Mutating a nanobody against a Chitinophagaceae acylphosphatase

The starting design is a 122-residue nanobody: QVQLVESGGGLVQAGASLRLSCAASGSIELYRPIAMGWYRQAPGKQRELVAAIIDKTGGTNYADSVKGRFTISRDRAKNMVYLQMNSLKPEDTAVYYCNFLLLRGMRSYDSWGQGTQVTVSS

Its target is an acylphosphatase from Chitinophagaceae: MQKTVAITVRGKVQGVWFRRYTLEKAQQLLLTGTVRNTPDGDVAVVATGTEDQLADFIEWCWMGSPKSKVTSVTVEDKELQKFEGFEVVR

Computed backbone of the complex, before any changes:
């Protein structure tokens, strides 16, 4: 059963290739959705997949890209949304 | 509900060690733990992340100011998380809080303890 979540990743997470690594990890986990930088300095993800795929992805977000310093991750459930793939959005 | 209790704080001299413990209790079995961590807040400063550990993999993340001196660990069976603090400095003085990031469904819940004081004198 697929679900959709909104994830907010906070810390030193912009300017560290975070969105590129997010795309690669989401593809490895067969997730669809989007990732973008926010004006507040965060990274926002909307992702659709199974509960297990999403939980693994959330754990990955906590580690982040090699140069990132993640300090918090917040997750909210959303109504199911379907996406064609996973993409970086501006 | 999940309750967290920190212990192991105290007053020590610079260069000493302390080990903090955090015990989770209550309805923890209704949640999926994702990450556990230690944060600290010194007077007049914002709360900052000290160390975090990923529940499933055991991967860790440390603040730059504590790398090489502090070690986070956990005991998954007992729902405990620990912070070994070596080579303590006066600037480590703060209230230390543990935090569990938990999922129920696909919504995250943060659980926080009341804090334990660590004071490092020169």
């Amino acid at each position: 059963m697929q679900k959709t979540v909104a994830i907010t990743v906070r810390g030193k997470v912009q300017g560290v290739w975070f969105r590129r690594y997010t795309l690669e990890k989401a593809q490895q986990l067969l997730l669809t959705g989007t990732v973008r930088n926010t004006p507040d300095g965060d990274v926002a993800v909307v992702a659709t997949g199974t509960e297990d795929q999403l939980a693994d992805f959330i754990e990955w977000c906590w580690m982040g890209s090699p140069k990132s310093k993640v300090t918090s991750v917040t997750v909210e459930d959303k109504e199911l949304q379907k996406f064609e793939g996973f993409e970086v959005v501006r | 509900q999940v309750q967290l209790v920190e212990s192991g704080g105290g007053l020590v001299q610079a260069g000493a060690s302390l080990r903090l413990s955090c015990a989770a209790s209550g309805s923890i079995e209704l949640y999926r733990p994702i990450a556990m961590g230690w944060y600290r807040q010194a007077p007049g400063k914002q709360r900052e992340l000290v160390a975090a550990i990923i529940d499933k993999t055991g991967g860790t993340n440390y603040a730059d100011s504590v790398k090489g001196r502090f070690t986070i660990s956990r005991d998954r069976a007992k729902n405990m998380v620990y912070l070994q603090m070596n080579s303590l400095k006066p600037e480590d003085t703060a209230v230390y809080y543990c935090n569990f990031l938990l999922l129920r469904g696909m919504r995250s819940y943060d659980s926080w303890g009341q804090g334990t004081q660590v004071t490092v004198s020169s």

Nothing here has been assayed: the structures and all effects on binding are computed. Numbering is sequential along each chain and follows no antibody scheme.

The nanobody lies across a target helix and the neighbouring strands. CDR1 and CDR2 cover the helix from Asp52 to Met63, including Glu59 and Trp62. CDR3 pairs with the target's backbone at Val75 and reaches Val5, Glu51 and Leu54, while the framework meets target Lys69 and Thr71. Every mutation is in the binder, and each variant is compared with its parent, the best design so far.

1. What happens with p.Pro33Lys in CDR1 and p.Asp55Tyr in CDR2? Prediction: the pair is expected to strengthen binding, and this variant becomes the parent. Pro33 only grazes target Glu59, and neither Lys33 nor either residue at binder position 55 holds a steady contact. Binder Ser108 gains packing against target Thr74, but the mutated residues' own contacts do not explain the improvement.

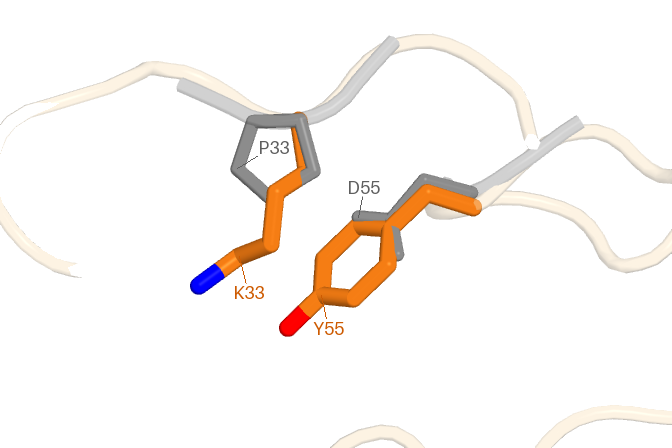
The mutations p.Pro33Lys and p.Asp55Tyr, with old side chains gray and new ones orange; target residues, blue in close-ups, are too distant to appear here. Dashes in these pictures mark polar contacts in a single prediction; only those that persist from model to model count as bonds in the text.

2. How does p.Arg107Ile in CDR3 fare? Prediction: it comes out behind, and Arg107 stays. Arginine forms a salt bridge with target Asp77, whereas isoleucine merely rests against it. A hydrocarbon side chain is probably a poorer partner for that carboxylate.

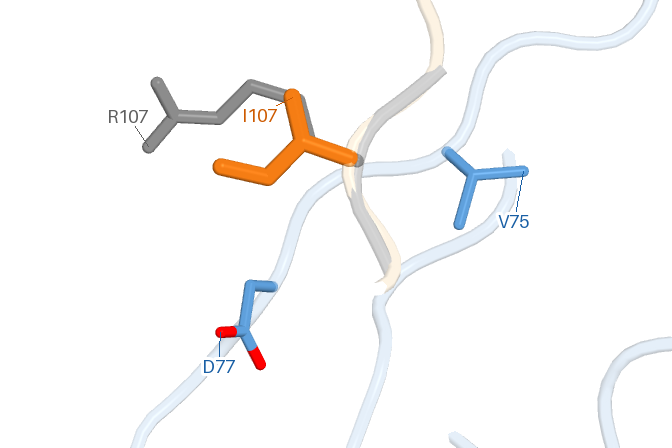
The site of p.Arg107Ile, with target Val75 and Asp77.

3. What does p.Thr60Tyr do in CDR2? Prediction: modelled binding is about the same, so the parent stands. Threonine and tyrosine both just brush target Met63, and the added ring finds no substantial contact.

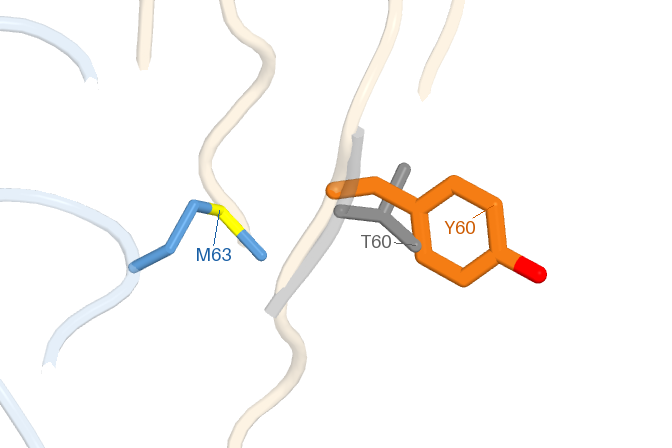
The mutation p.Thr60Tyr beside target Met63.

4. What follows from combining p.Ile34Val in CDR1 with p.Ser108Asp in CDR3? Prediction: computed binding is far weaker, and both are dropped. The variant cannot be placed reliably on the target. In the parent, Ile34 leans on target Glu59, while Ser108 lies against target Thr74 and Val75 and hydrogen-bonds to the Val75 backbone. A charge may be hard to accommodate so close to that strand, but the shortened residue 34 could also be responsible.

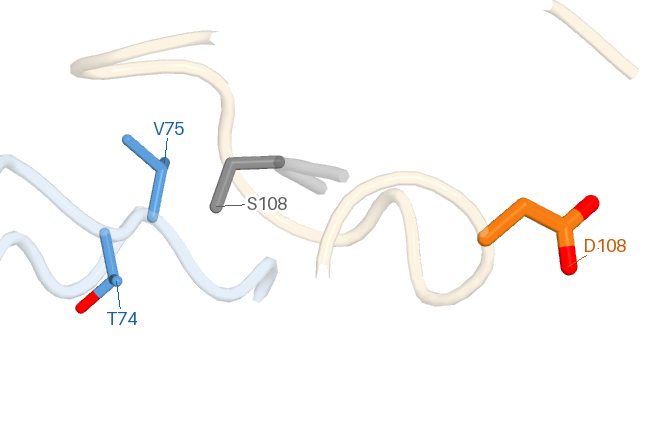
A view of p.Ser108Asp with target Thr74 and Val75, the variant overlaid on the parent's pose.

5. And p.Ile54Pro in CDR2 with p.Leu103Gly in CDR3? Prediction: the variant falls far behind, with no dependable binding position, and is discarded. The parent's Ile54 covers target Glu59, Trp62 and Met63, and its Leu103 touches target Val75. Proline restricts the backbone, while glycine loosens it and removes a hydrophobic side chain, so either might disturb the fit.

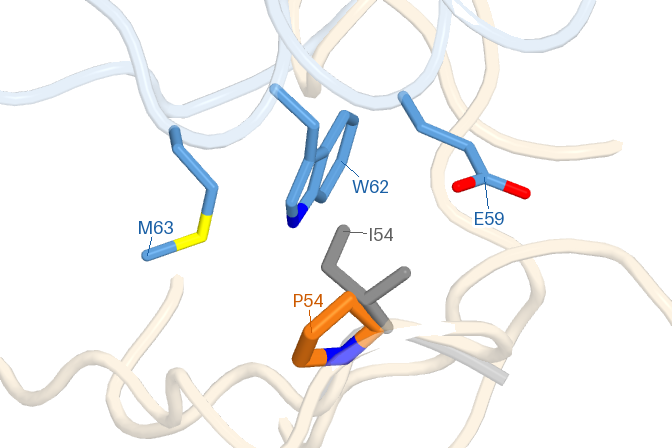
The mutation p.Ile54Pro near target Glu59, Trp62 and Met63, with the variant placed on the parent's pose.

6. Within CDR3, what comes of p.Leu101Trp and p.Met106Leu? Prediction: the variant finishes roughly level and is not kept. Leu101 touches target Trp62; tryptophan adds Ile58, Val73 and Val75, plus a hydrogen bond to the Val73 backbone. Leu106 retains methionine's partners and adds target Lys3 and Ala55. Elsewhere, salt bridges rearrange and binder Ala52 loses target Trp62, which may offset the gains. More contacts need not mean a better design.

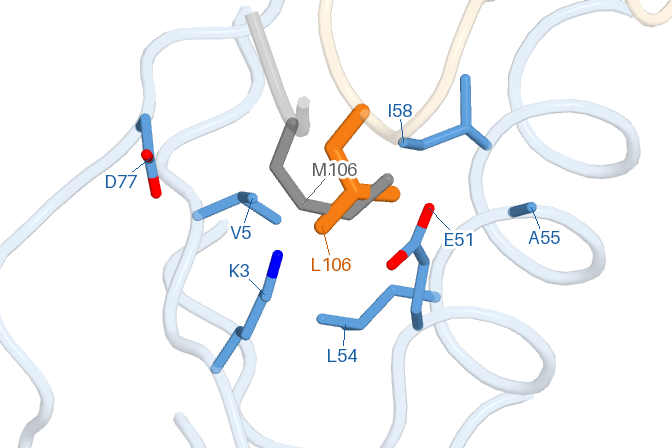
The mutation p.Met106Leu among target residues including Lys3, Val5, Glu51, Leu54 and Ala55.

7. Back in CDR2, what about p.Thr60Ile? Prediction: computed binding is essentially unchanged, and Thr60 remains. Isoleucine skims target Met63 as threonine does, although binder Asn61 gains a hydrogen bond to the backbone of target Val70. With tyrosine also neutral, position 60 appears to be a tolerant spot on the rim.

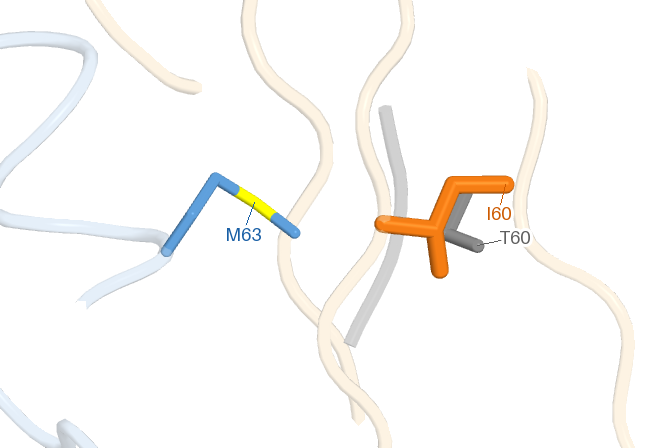
The site of p.Thr60Ile, next to target Met63.

8. What does p.Ile54His do alone in CDR2? Prediction: it is expected to weaken binding greatly, and it is rejected. No trustworthy pose emerges, so there are no new contacts to compare. A polar ring may sit poorly where isoleucine meets target Glu59, Trp62 and Met63.

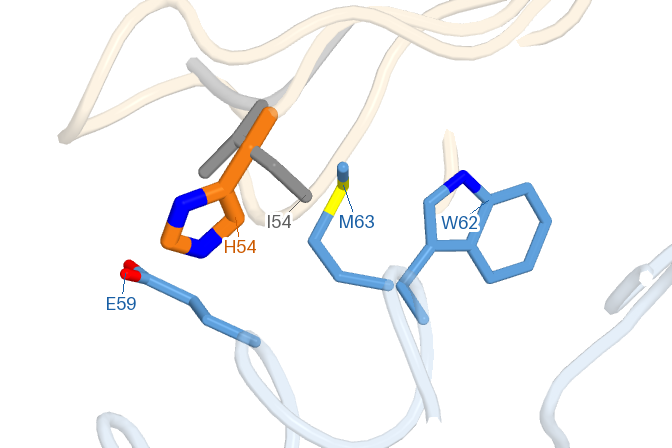
The p.Ile54His variant superimposed on the parent's pose, with target Glu59, Trp62 and Met63.

9. How does the design respond to p.Leu101Asn in CDR3? Prediction: modelled binding is far stronger, making this the new parent. Asparagine keeps leucine's packing against target Trp62 and adds hydrogen bonds to that residue and the Val73 backbone. Binder Leu103 now reaches target Ile58, and binder Asn61 and Met106 gain hydrogen bonds to the target backbone at Val70 and Asp77, respectively. Tryptophan here also bonds to Val73, so the advantage probably lies in a compact amide satisfying Trp62 and Val73 together.

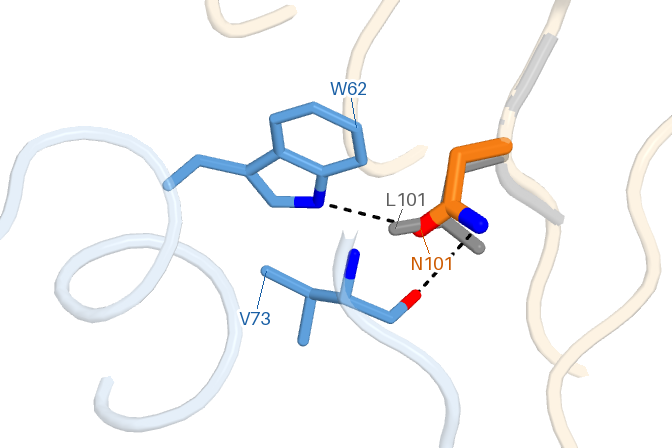
The mutation p.Leu101Asn with target Trp62 and Val73.

10. Where do p.Ile34His in CDR1 and p.Lys56Asn in CDR2 lead? Prediction: together they sharply diminish computed binding, and neither is retained. His34 extends from target Glu59 to Ala55 and Ile58. Asn56 hydrogen-bonds to target Glu59 but gives up lysine's salt bridge with Asp56, and binder Ala52 leaves target Trp62. Losing a positive charge beside this acidic helix is a plausible cost, though histidine may contribute.

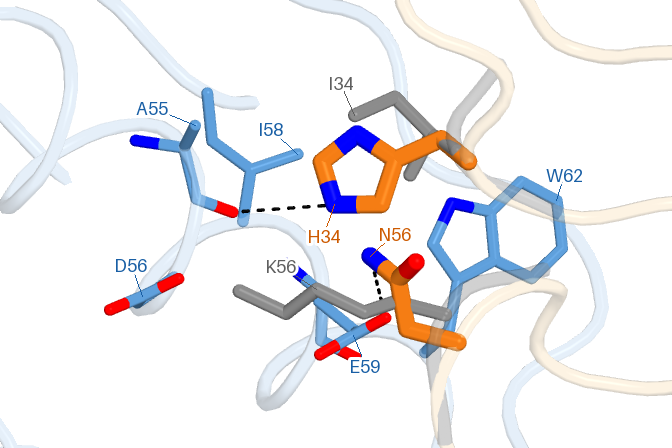
The mutations p.Ile34His and p.Lys56Asn, with target Ala55, Asp56, Ile58, Glu59 and Trp62.

11. What if p.Arg32Met in CDR1 accompanies p.Gly105Arg in CDR3? Prediction: the variant comes out far behind, leaving the parent in place. Met32 loses arginine's salt bridge with target Asp52 and its contact with Ala55. Gly105 grazes target Asp77, whereas Arg105 grazes target Lys25, and binder Leu103 comes off target Ile58. This suggests a shifted binder, without showing which mutation moves it.

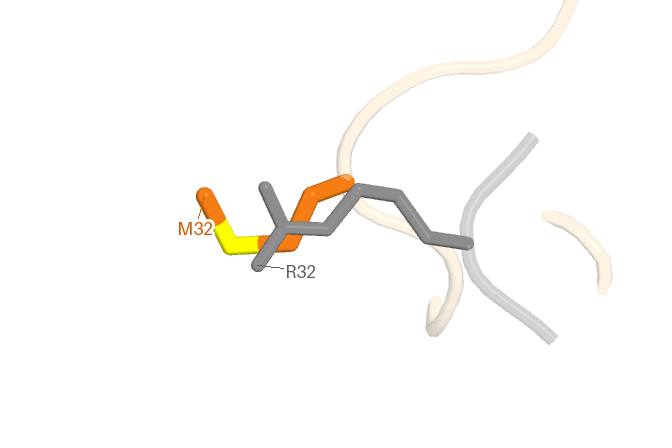
The site of p.Arg32Met, with the parent overlaid on the new pose and no target residue near enough to draw.

12. What is the effect of p.Ser108Gln in CDR3? Prediction: modelled binding is weaker, so serine stays. Glutamine hydrogen-bonds to the target backbone at Val73 and Val75, but the backbone-to-backbone bond with Val75 disappears. Binder Asn101 also loses its hydrogen bonds, and Leu103 its contact with target Ile58. The longer side chain may compete with Asn101 for the same stretch of strand.

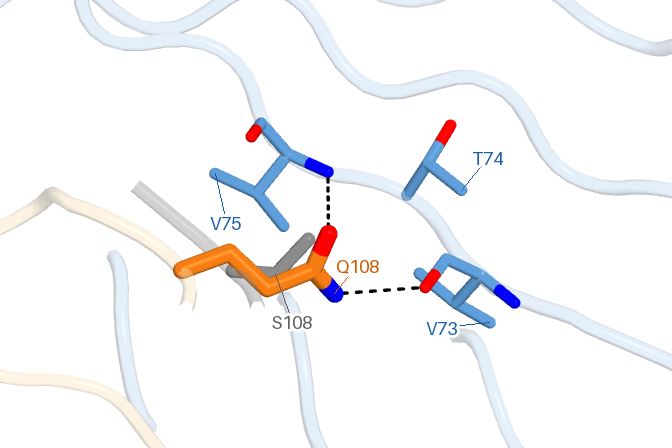
The mutation p.Ser108Gln alongside target Val73, Thr74 and Val75.

13. How does p.Ile54Trp in CDR2 compare? Prediction: it is expected to diminish binding and is set aside. Tryptophan touches the same target residues as isoleucine. Binder Lys56 and Thr57 gain hydrogen bonds to target Glu59, but Lys56 stops packing there and binder Ala52 loses target Trp62. The ring may displace its neighbours, although size cannot be the whole story, since the smaller histidine fares worse.

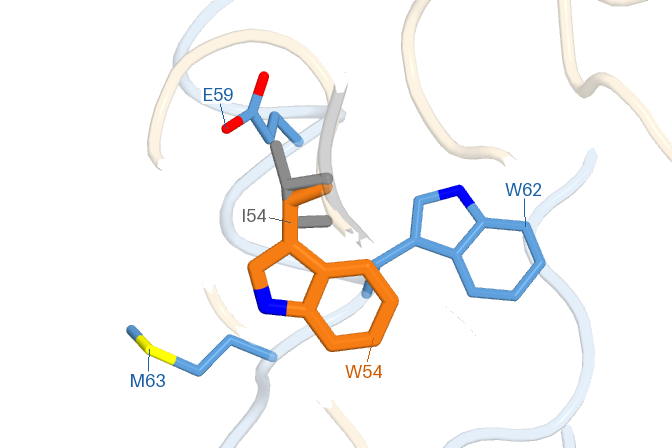
A view of p.Ile54Trp with target Glu59, Trp62 and Met63.

14. What results from p.Ala35Pro in CDR1 plus p.Leu103Tyr in CDR3? Prediction: computed binding is much weaker, the placement is uncertain, and the parent is kept. In that parent, Ala35 sits against target Trp62 and Leu103 against target Ile58. Proline could distort the backbone, or tyrosine could crowd the helix; this pair cannot separate the two.

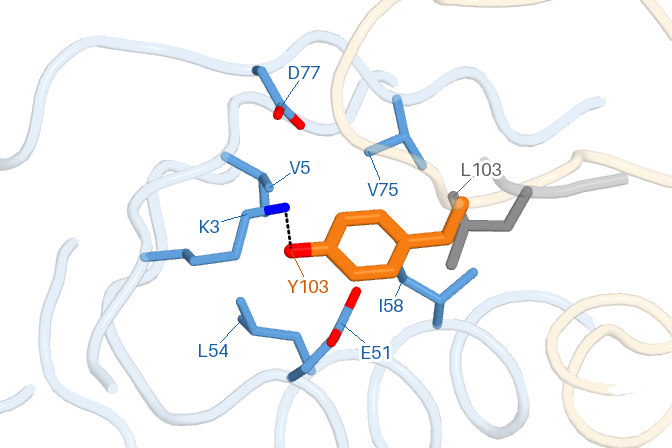
The mutation p.Leu103Tyr amid target residues including Val5, Leu54, Ile58 and Val75.

15. What about p.Gly59Tyr in CDR2 with p.Leu103Val in CDR3? Prediction: this variant trails far behind and is not carried forward. Tyr59 packs against target Met63, which glycine hardly reaches, and the backbone of binder Tyr62 gains a hydrogen bond to target Lys69. Val103, however, loses target Ile58 and finds no steady replacement. Valine may be too short, though replacing a flexible glycine could carry its own cost.

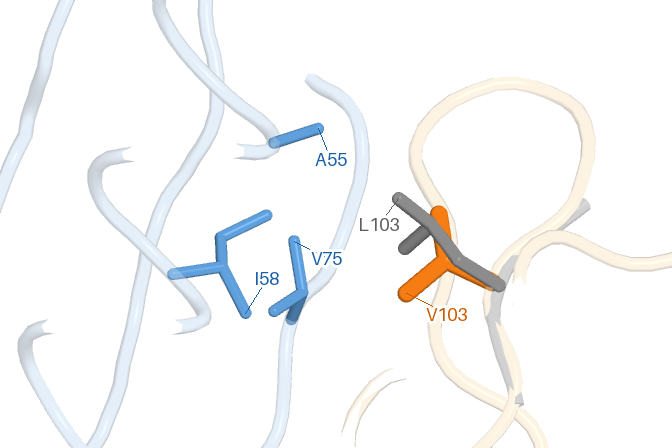
The site of p.Leu103Val, with target Ala55, Ile58 and Val75.

16. How do p.Lys56Phe in CDR2 and p.Ser108Val in CDR3 perform together? Prediction: they greatly weaken modelled binding, and both are discarded. Phe56 forfeits the salt bridge with target Asp56 and scarcely meets Glu59. Val108 still touches target Val75 but no longer hydrogen-bonds to it, and binder Met106 loses its backbone pairing with target Asp77. Both mutations put hydrophobic groups in place of polar links, so either may be costly.

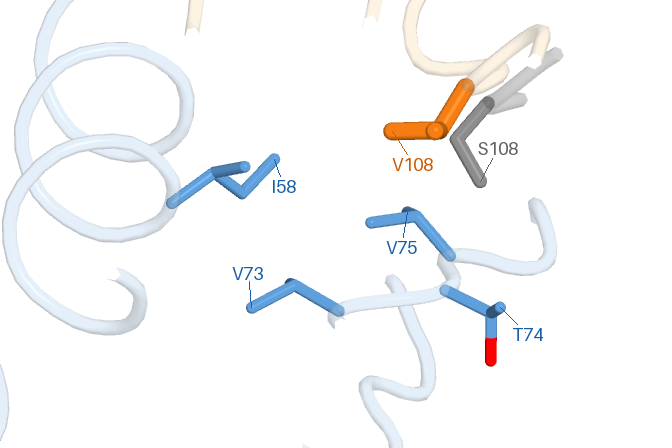
The mutation p.Ser108Val with target Ile58, Val73, Thr74 and Val75.

17. What happens when CDR2 takes both p.Ala52Val and p.Ile54Gly? Prediction: the pair is expected to boost binding, and the variant becomes the parent. Val52 keeps alanine's contact with target Trp62, while Gly54 leaves Trp62 and only brushes Glu59 and Met63. The backbones of binder Lys56 and Thr57 gain hydrogen bonds to target Glu59, and binder Ile34 reaches target Ala55, although Lys56 packing and the Asn61 bond to target Val70 are lost. Glycine may let the loop settle while valine fills space nearby, but neither is tested alone.

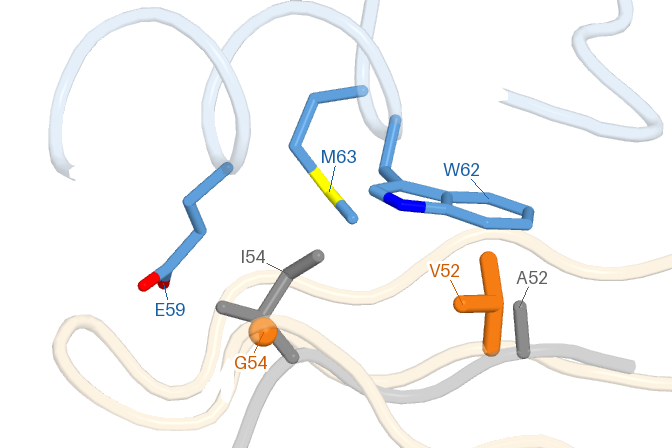
The mutations p.Ile54Gly and p.Ala52Val beside target Glu59, Trp62 and Met63.

18. In CDR1, what does p.Arg32Asn bring? Prediction: computed binding holds about steady, and Arg32 is retained. Asparagine loses the salt bridge with target Asp52 and most of the contact with Ala55. That bridge therefore seems dispensable in this parent, a reason for caution before blaming it for variant 11.

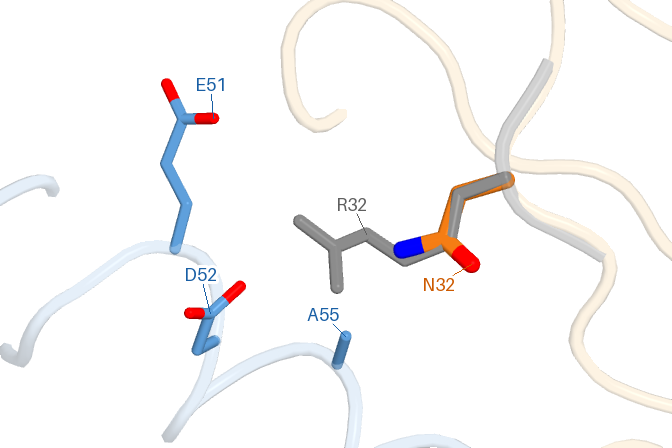
A view of p.Arg32Asn with target Glu51, Asp52 and Ala55.

19. How do p.Asn101Trp and p.Leu103Trp fare in CDR3? Prediction: they come out behind, and the parent stands. Trp101 keeps the bond to the target's Val73 backbone and packs more widely, but lacks asparagine's hydrogen bond to Trp62. Trp103 retains target Ile58 and trades Val75 for Glu51, Leu54 and Ala55. Binder Tyr39 and Asn61 lose their bonds to the target backbone at Thr71 and Met63, suggesting that the added bulk unsettles distant contacts.

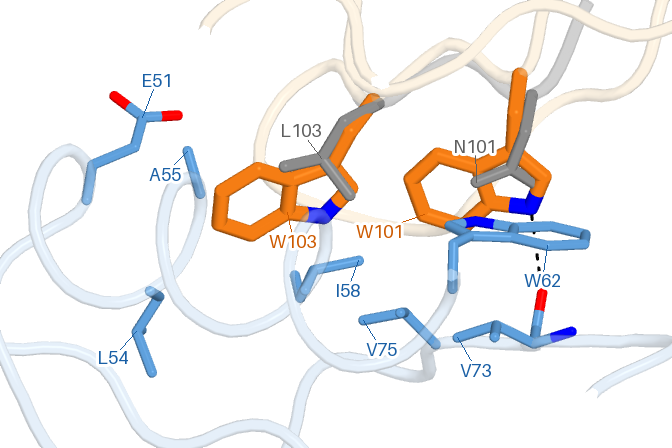
The mutations p.Leu103Trp and p.Asn101Trp among target residues including Leu54, Ile58, Trp62 and Val73.

The best design overall is variant 17, carrying p.Pro33Lys, p.Ala52Val, p.Ile54Gly, p.Asp55Tyr and p.Leu101Asn. Its predicted binding is far stronger than the starting design's, and its interface is modelled with confidence.

Final sequence: QVQLVESGGGLVQAGASLRLSCAASGSIELYRKIAMGWYRQAPGKQRELVAVIGYKTGGTNYADSVKGRFTISRDRAKNMVYLQMNSLKPEDTAVYYCNFNLLRGMRSYDSWGQGTQVTVSS

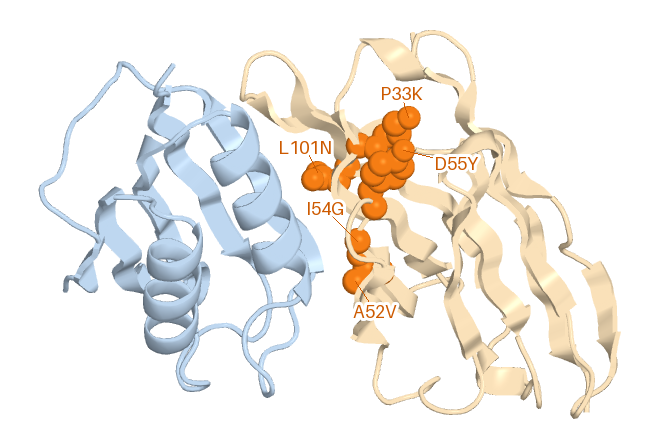
The final complex, with the target pale blue, the binder pale orange and side chains that differ from the start as orange spheres.

What does this target want from a binder? The predictions favor compact polar residues along its strand: binder Asn101, linking target Trp62 and Val73, and binder Ser108, paired with target Val75. Hydrophobic side chains surround them, with binder Ile34 and Leu103 against target Ile58, Ala35 and Val52 against target Trp62, and Met106 against target Val5 and Leu54. Binder Gly54 is favored in combination with Val52. Positive charge appears useful at binder position 107, opposite target Asp77, and possibly at 56, opposite target Asp56, whereas position 32 accepts asparagine and position 60 tolerates both replacements tried.

The predictions disfavor histidine or tryptophan at binder position 54, isoleucine at 107 and glutamine at 108. Prolines at 35 or 54, replacements for Leu103 and other residues at 108 also fare poorly, though only paired mutations test them. Above all, the predictions favor preserving the hydrogen bonds to the target's strand and Trp62 over adding bulk to touch more surface.